# Mutational analysis of a minibinder against a Bradyrhizobium putative acetyltransferase

The target was a putative acetyltransferase from Bradyrhizobium, possibly a single domain of the protein. The site centred on a helix bearing hydrophobic and charged side chains, together with neighbouring loops and strands.

Target sequence: MVEIVPITAAHIESFHRTLDCVARERRYLSFVQAPPLDKTRAFILNNIHEGYPQFVALSAGEVVGWCDVTPKSGPIDARIGVLGMGLLPQFRHQGLGRRLMDAALEAARVAGFSRVELNVYRGNTNAIRLYQRAGFLLKAVQPREAGDDGFDRTLLVMALALDASR

Starting 77-residue minibinder: MTLKEIIEEFKKSYNGNLKKHAKELIELEEYADIPKEVKGDLSDDATEEERFEWFLIKKGFREFQEMRNINSFEDGQ

Predicted starting complex, target first:
């Protein structure tokens, strides 16, 4: 049974292992490996303190997926969030991605974000379909050099407007 | 979590020996002139050690975000 819960400090090391596994697939994340554990711990603890949405999918107590929304960097508009998500391979295509994303987006709306953006490689056609079904629209396309593996790393920026919390 | 609990969890990355690692960070020049973060995160009675530890948490958050976007299109657009 897989449960979706807000992240806690107890999940940090399991999250780090899962992030590293997904990053090393070199298909889904801009990372090629997880950041060092101390930086990952700082990231998660700051999110908990600030109330930024961060959810994990748990199987037998281990993190098998996540979705978070954190403020886009820069001084101009802290109400724009950036969505990051991932799942271990054996947990994909089971509806977990939609469940994680729905939880994070609802929490983002409650937290006062007005818009959520994400980056996705054009080669990730299933992820793009998931985002489109949730209402994300293409905002920008950023060319990237093709790698030797034939995977399309053209970067798509997609955005979703959230209703104001009232 | 309270701020004190958050700081204690962060210190686990250093086996409770944060001062040993602080020398390496201090030598990065950026520490010497860093303004204290003041957004209501720390109370007025926070110790200098708590302020330094909180600074490291905020720095780690920013570095994580930068690594997350290293190969992305972001550049302040």
């Amino acid at each position: 049974m897989v449960e979706i819960v807000p992240i806690t400090a107890a999940h940090i090391e399991s999250f780090h292992r899962t992030l590293d596994c997904v990053a090393r697939e070199r298909r889904y994340l801009s990372f090629v490996q997880a950041p060092p554990l101390d930086k990952t711990r700082a990231f998660i603890l700051n999110n908990i303190h600030e109330g930024y949405p961060q959810f994990v999918a748990l199987s037998a107590g281990e993190v098998v997926g996540w979705c978070d929304v954190t403020p886009k960097s820069g001084p101009i508009d802290a109400r724009i969030g950036v969505l990051g998500m991932g799942l271990l391979p054996q947990f994909r295509h089971q509806g977990l991605g939609r469940r994680l994303m729905d939880a994070a987006l609802e929490a983002a709306r409650v937290a006062g974000f007005s818009r959520v953006e994400l980056n996705v490689y054009r080669g990730n056609t299933n992820a793009i379909r998931l985002y489109q079904r949730a209402g994300f629209l293409l905002k920008a396309v950023q060319p990237r050099e093709a790698g030797d593996d034939g995977f399309d790393r053209t970067l798509l920026v997609m955005a979703l407007a959230l209703d104001a919390s009232r | 979590m309270t701020l004190k609990e958050i700081i204690e969890e962060f210190k686990k990355s250093y086996n409770g020996n944060l001062k040993k690692h602080a020398k390496e960070l201090i030598e990065l020049e950026e520490y010497a002139d860093i303004p204290k973060e003041v957004k209501g995160d720390l109370s007025d009675d926070a110790t200098e050690e708590e302020r330094f530890e909180w600074f490291l948490i905020k720095k780690g958050f920013r570095e994580f975000q930068e690594m997350r976007n290293i190969n992305s299109f972001e550049d302040g657009q």

Initially, the binder's first helix lay against target Leu45 and His49. Its fourth helix placed Phe61 and Phe64 against target Phe43, while binder Lys58, Glu63 and Arg68 formed salt bridges with target Glu50, Lys39 and Asp68, respectively. All structures and outcomes were computed, not measured, with effects judged by comparing predicted interfaces. Each variant was made from the best design so far and compared with it.

## M1L, F64L and F73V

The variant carrying M1L, F64L and F73V underperformed the starting design by a wide margin in silico and was dropped. Binder Met1 had touched target Ala9, Leu45 and Ile48, while binder Phe73 had met target Gln142 and Leu155. Binder Phe64 had sat among target Leu19, Pro35, Thr40 and Phe43, a largely hydrophobic pocket that leucine may fill less well. The variant could not be placed reliably, so its new contacts were unknown.

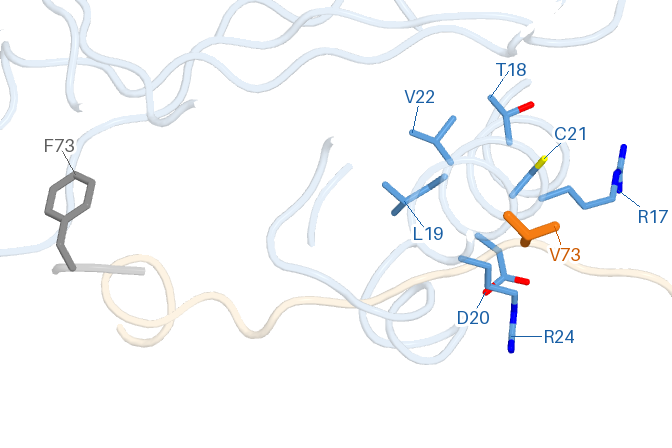
F73V overlaid on the earlier pose, with the old side chain in gray, the new one in orange and target residues including Leu19, Asp20 and Arg24 in blue. In every panel, a dashed line is a polar contact in that particular model; the discussion ignores those that don't recur across predictions.

## S13K and I57T

Together, S13K and I57T greatly underperformed in silico, leaving the starting design in place. Binder Ser13, in the first helix, had touched target Asp38 and hydrogen-bonded to target Arg41; binder Ile57, in the fourth, had rested on target Ala42. No dependable binding mode emerged. Lysine might be repelled by the arginine, and threonine offers less nonpolar surface.

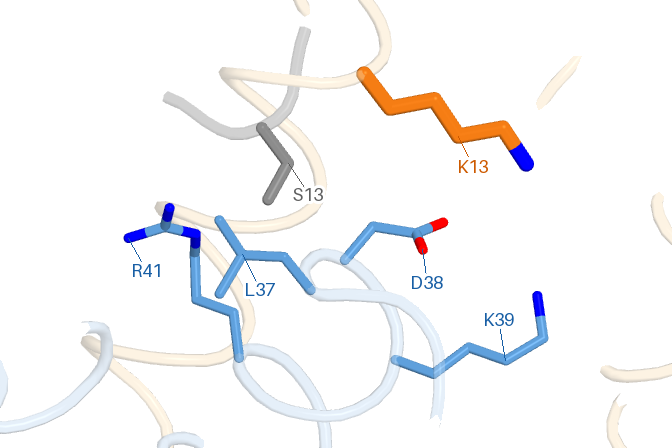
S13K overlaid on the earlier pose, with target Leu37, Asp38, Lys39 and Arg41.

## I7L and H21N

With I7L and H21N, the binder outperformed the starting design in silico and became the best design so far. Neither position, in the first and second helices, consistently touched the target before or after. Elsewhere, binder Phe10, Ser13 and Ile57 gained packing against target Leu45, Arg41 and Asn46, respectively, while losses included the hydrogen bond from binder Tyr14 to target Asp38. The mutations may have altered how the helices settled on the site.

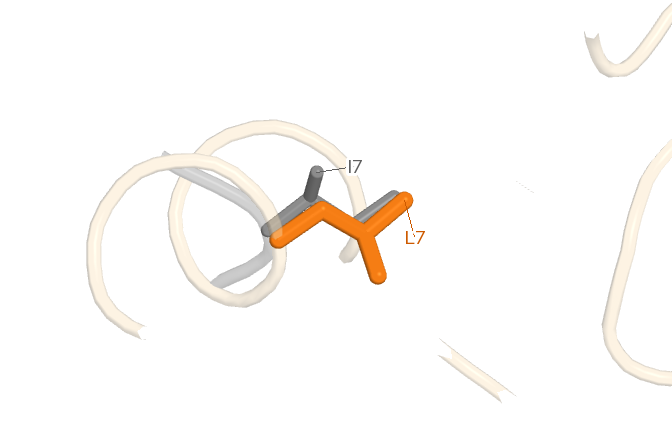
I7L, with no target residue near enough to draw.

## I6V, L56Y and E74D

Combining I6V, L56Y and E74D gave a variant that strongly underperformed in silico and was discarded. Binder Ile6 had lain against target Leu45 and His49, binder Leu56 had grazed target Ala42, and binder Glu74, in the tail, had lacked a regular partner. The new arrangement was uncertain, although valine could have thinned the first helix's packing and tyrosine could have crowded the fourth helix.

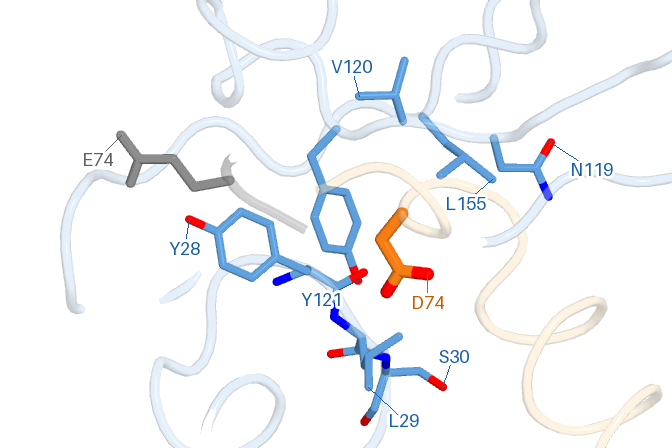
E74D overlaid on the earlier pose, with target residues including Ser30, Asn119 and Tyr121.

## F10L, N69Y and E74W

In silico, the F10L, N69Y and E74W variant substantially underperformed and was not kept. Binder Phe10 had contacted target Leu45; in the binder's tail, Asn69 had skimmed target Ser30 and Asn119, and binder Glu74 had made no lasting contact. A smaller side chain in the first helix or bulky rings in the tail might be responsible, but no trustworthy pose was available to distinguish these explanations.

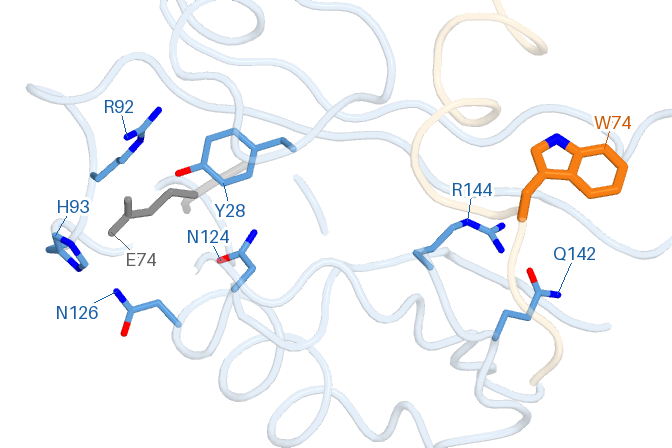
E74W overlaid on the earlier pose, with target residues including Tyr28, Gln142 and Arg144.

## N17D, W54L and D75E

The variant carrying N17D, W54L and D75E outperformed the best design so far in silico and replaced it. In the binder's fourth helix, Trp54 had pressed against target His49, whereas Leu54 only brushed it. Binder Asp41 gained a hydrogen bond to that histidine, binder Ile6 reached target Ile48, and binder Lys58 lost its packing with target Asn46. Removing the bulky indole may have made room for a polar partner. However, the two loop mutations could also have contributed, despite lacking persistent target contacts before or after.

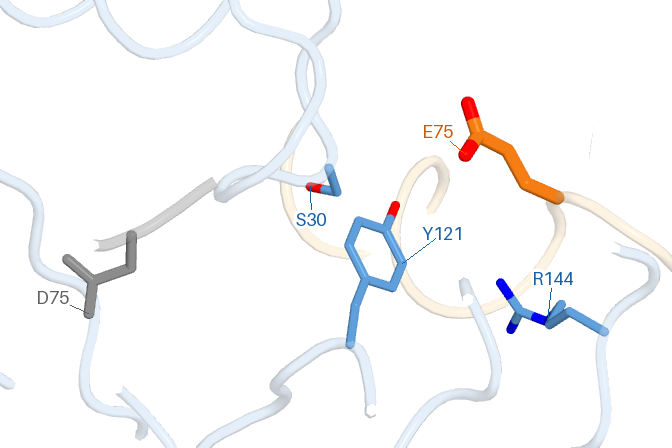
D75E with target Ser30, Tyr121 and Arg144, the old binder overlaid on the new pose.

## K58F, R68F and E75W

Introducing K58F, R68F and E75W made the binder underperform severely in silico, and none was retained. Binder Lys58 had paired with target Glu50. Binder Arg68 had bridged to target Asp68, leaned on target Phe31 and hydrogen-bonded with target Ser30 and Thr70, while binder Glu75 had no consistent partner. The variant's placement was unresolved, but phenylalanine cannot replace either salt bridge, which plausibly contributed.

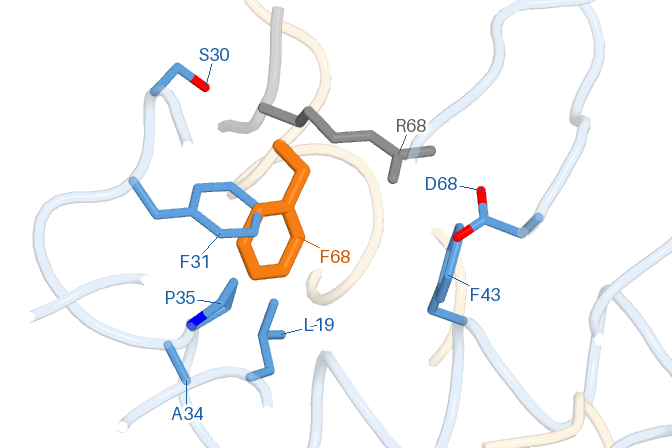
R68F overlaid on the earlier pose, with target residues including Ser30, Phe31 and Asp68.

## E63P and F64Y

The pair E63P and F64Y underperformed by a large margin in silico and was set aside. Binder Glu63 had formed a salt bridge with target Lys39, and binder Phe64 had nestled among target Leu19, Phe31, Pro35, Thr40 and Phe43. Proline removes the charge and tends to disrupt helices, while tyrosine would bring a hydroxyl into mostly nonpolar surroundings. Either could explain why no reliable complex was predicted.

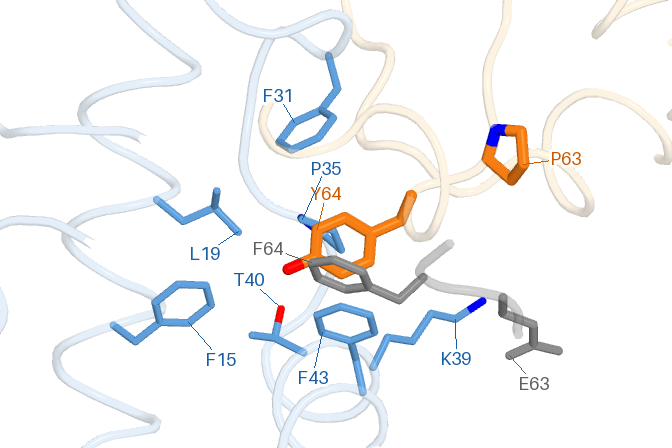
F64Y and E63P, with target residues including Leu19, Pro35, Lys39 and Phe43.

## L3I, P35I and F73K

Together, L3I, P35I and F73K outperformed the best design so far in silico and were carried forward. Binder Ile3 kept leucine's contact with target His49, binder position 35 remained without a stable target partner, and binder Lys73 lost phenylalanine's faint contact with target Gln142 and Val157. The pose shifted: binder Met67 reached target Pro36, binder Arg68 lost its hydrogen bond to target Thr70, and binder Glu37 approached the like-charged target Glu50. These mixed changes did not clearly explain the gain, though replacing proline may have steadied the third helix.

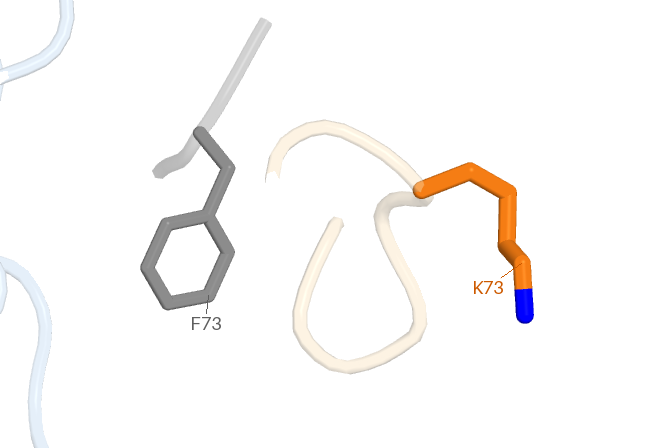
F73K, the old binder overlaid on the new pose, with no target residue in drawing range.

## L18I, E27F and S72G

With L18I, E27F and S72G, the binder heavily underperformed in silico, and the mutations were dropped. These positions, in the binder's second helix, a loop and the tail, made no sustained target contact in either design. The contacts offered no explanation.

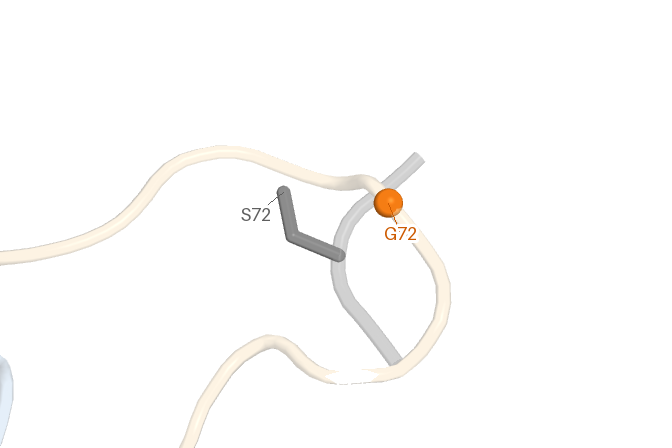
S72G, with no target residue near enough to draw.

## L18I, K23E and E27F

The L18I, K23E and E27F variant greatly underperformed in silico and was discarded. Neither the old nor the new side chains regularly engaged the target. The recurrence of L18I and E27F suggested that one or both disturbed the binder's own fold, although neither was tested alone.

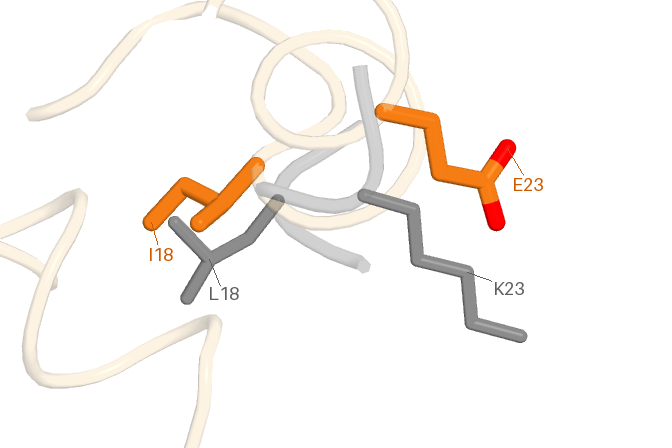
L18I and K23E, with no target residue in drawing range.

## L18I and G40K

Pairing L18I with G40K gave a variant that underperformed in silico and was not adopted. Both binder positions, in the second and third helices, lacked steady target contacts before and after. Every variant containing L18I lost ground, consistent with a β-branched side chain fitting poorly there. The larger losses accompanied E27F, which may have added its own penalty.

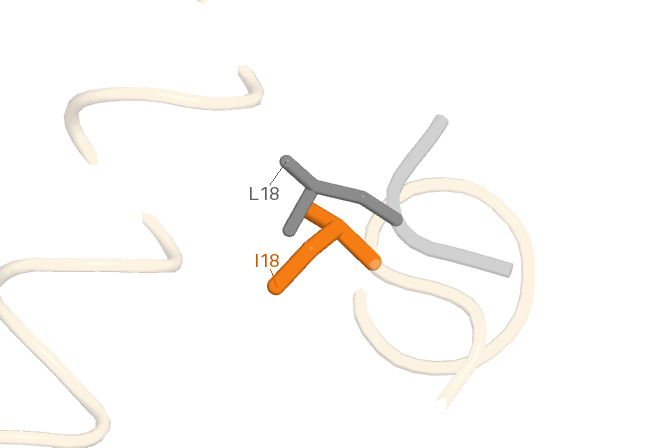
L18I, with no target residue close enough to show.

## I3L, L54W and E75D

Restoring three starting residues through I3L, L54W and E75D made the binder underperform sharply in silico, so the reversions were rejected. Binder Leu3 and Trp54 both lay against target His49, but binder Asp41 lost its hydrogen bond and packing there, and binder Ile6 left target Ile48. Binder Glu75 had grazed target Gln142 and Val157, whereas aspartate reached only the former. Regained hydrogen bonds to target Asn46 and Thr70 evidently did not compensate. The pattern fitted tryptophan displacing binder Asp41, without isolating that effect.

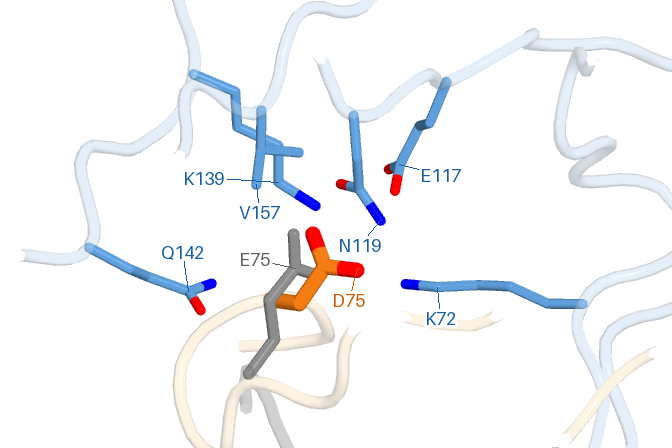
E75D, with target residues including Lys139, Gln142 and Val157.

## N15E and S72G

In silico, the N15E and S72G variant roughly matched the best design so far, which was retained. Both binder loop positions remained without lasting target contacts. S72G thus appeared tolerable, making it a less likely cause of the earlier loss with L18I and E27F.

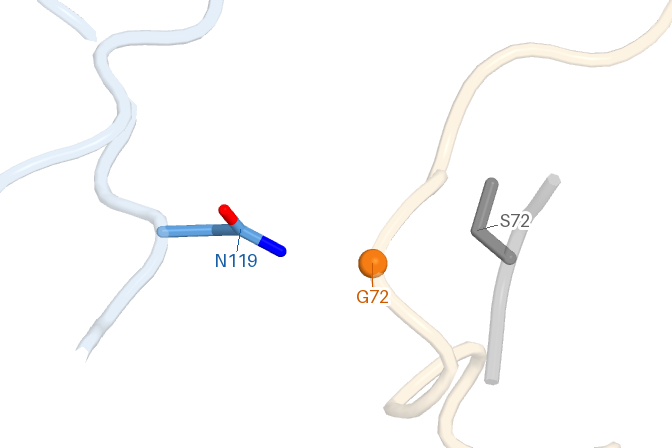
S72G with target Asn119, the old binder overlaid on the new pose.

## L7I, I35P and E75D

The reversions L7I, I35P and E75D strongly underperformed in silico and were not kept. Binder positions 7 and 35 had no regular target partners in either design, while binder position 75 traded light contact with target Gln142 and Val157 for a glancing one with target Arg144. Binder Phe10 regained target Ala42, and binder Glu37 was no longer close to target Glu50, neither of which explained the loss. Proline may have destabilized the third helix, though E75D, common to both sets of reversions, also remained a candidate.

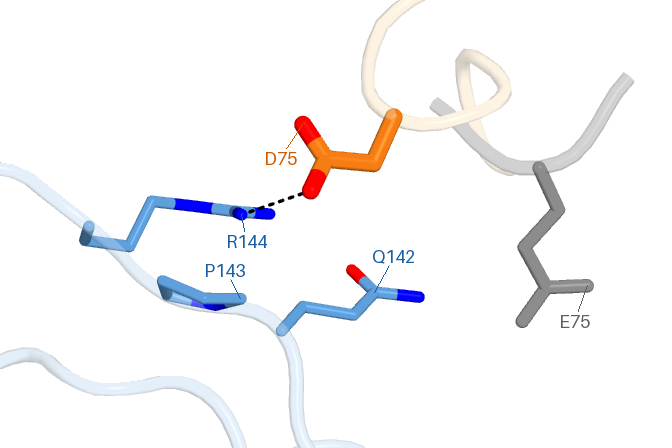
E75D with target Gln142, Pro143 and Arg144, the old binder overlaid on the new pose.

## M67W and R68F

The variant with M67W and R68F, both in the binder's fourth helix, underperformed in silico and was not carried forward. Binder Met67 had covered target Pro35, Pro36 and Lys39. Tryptophan kept the prolines, left the lysine, reached target Phe31 and Ala34, and hydrogen-bonded to the backbone of target Gln33. Binder Phe68 still touched target Phe31 but lost arginine's salt bridge to target Asp68, backbone hydrogen bond with target Ser30 and packing against target Phe43. Nearby, binder Gln65 left target Phe43 and switched its hydrogen bond from target Thr70 to the backbone of target Pro71. Losing arginine's polar interactions may have outweighed the new packing, consistent with the earlier variant containing R68F.

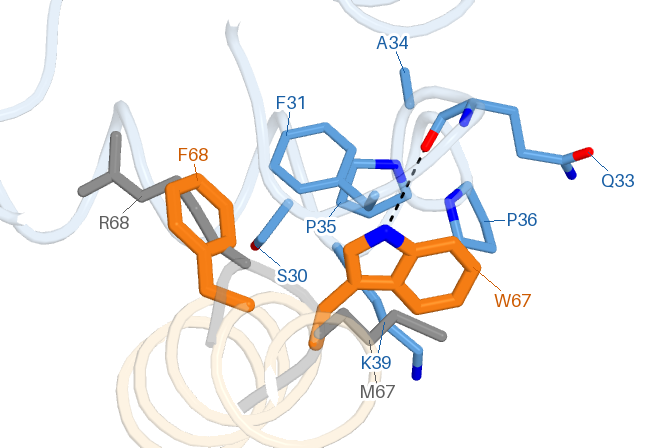
M67W and R68F, with target residues including Phe31, Gln33, Pro35 and Pro36.

## L3I, I7L, N17D, H21N, P35I, W54L, F73K and D75E combined

The overall best design carried these eight mutations. It far outperformed the starting design in silico, and its interface was predicted with confidence.

Final sequence: MTIKEILEEFKKSYNGDLKKNAKELIELEEYADIIKEVKGDLSDDATEEERFELFLIKKGFREFQEMRNINSKEEGQ

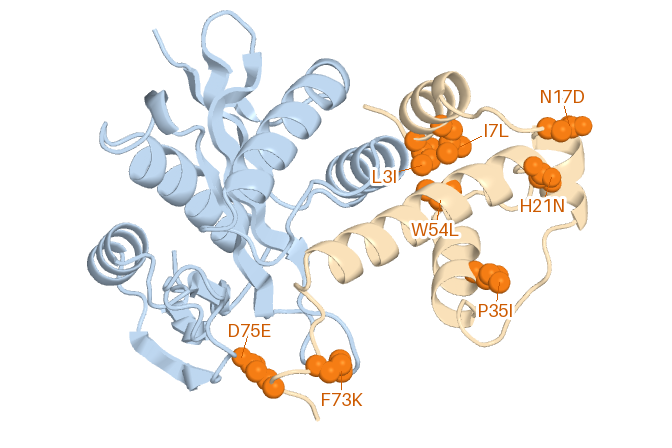
The whole final complex, with the target in pale blue, the binder in pale orange and side chains differing from the start as orange spheres.

## What the predictions favored

The predictions favored a helix presenting a hydrophobic centre flanked by complementary charges. Binder Phe61 and Phe64 supplied aromatic rings around target Phe43, and binder Met67 covered target Pro35 and Pro36. Positive binder Lys58 and Arg68 met target Glu50 and Asp68, negative binder Glu63 met target Lys39, and polar binder Gln65 hydrogen-bonded to target Thr70.

Alongside, nonpolar binder Ile3, Ile6, Phe10 and Ile57 covered the patch formed by target Leu45, Ile48 and His49. The favored designs combined leucine at binder position 54 with a hydrogen bond from binder Asp41 to that histidine.

Because mutations came in groups, the cautions remained inferences. The predictions disfavored variants that replaced the binder's salt-bridging residues with aromatics, changed its Phe64 to leucine or tyrosine, shrank its Ile6, Phe10 or Ile57, put proline in its helices, or carried L18I, E27F or E75D.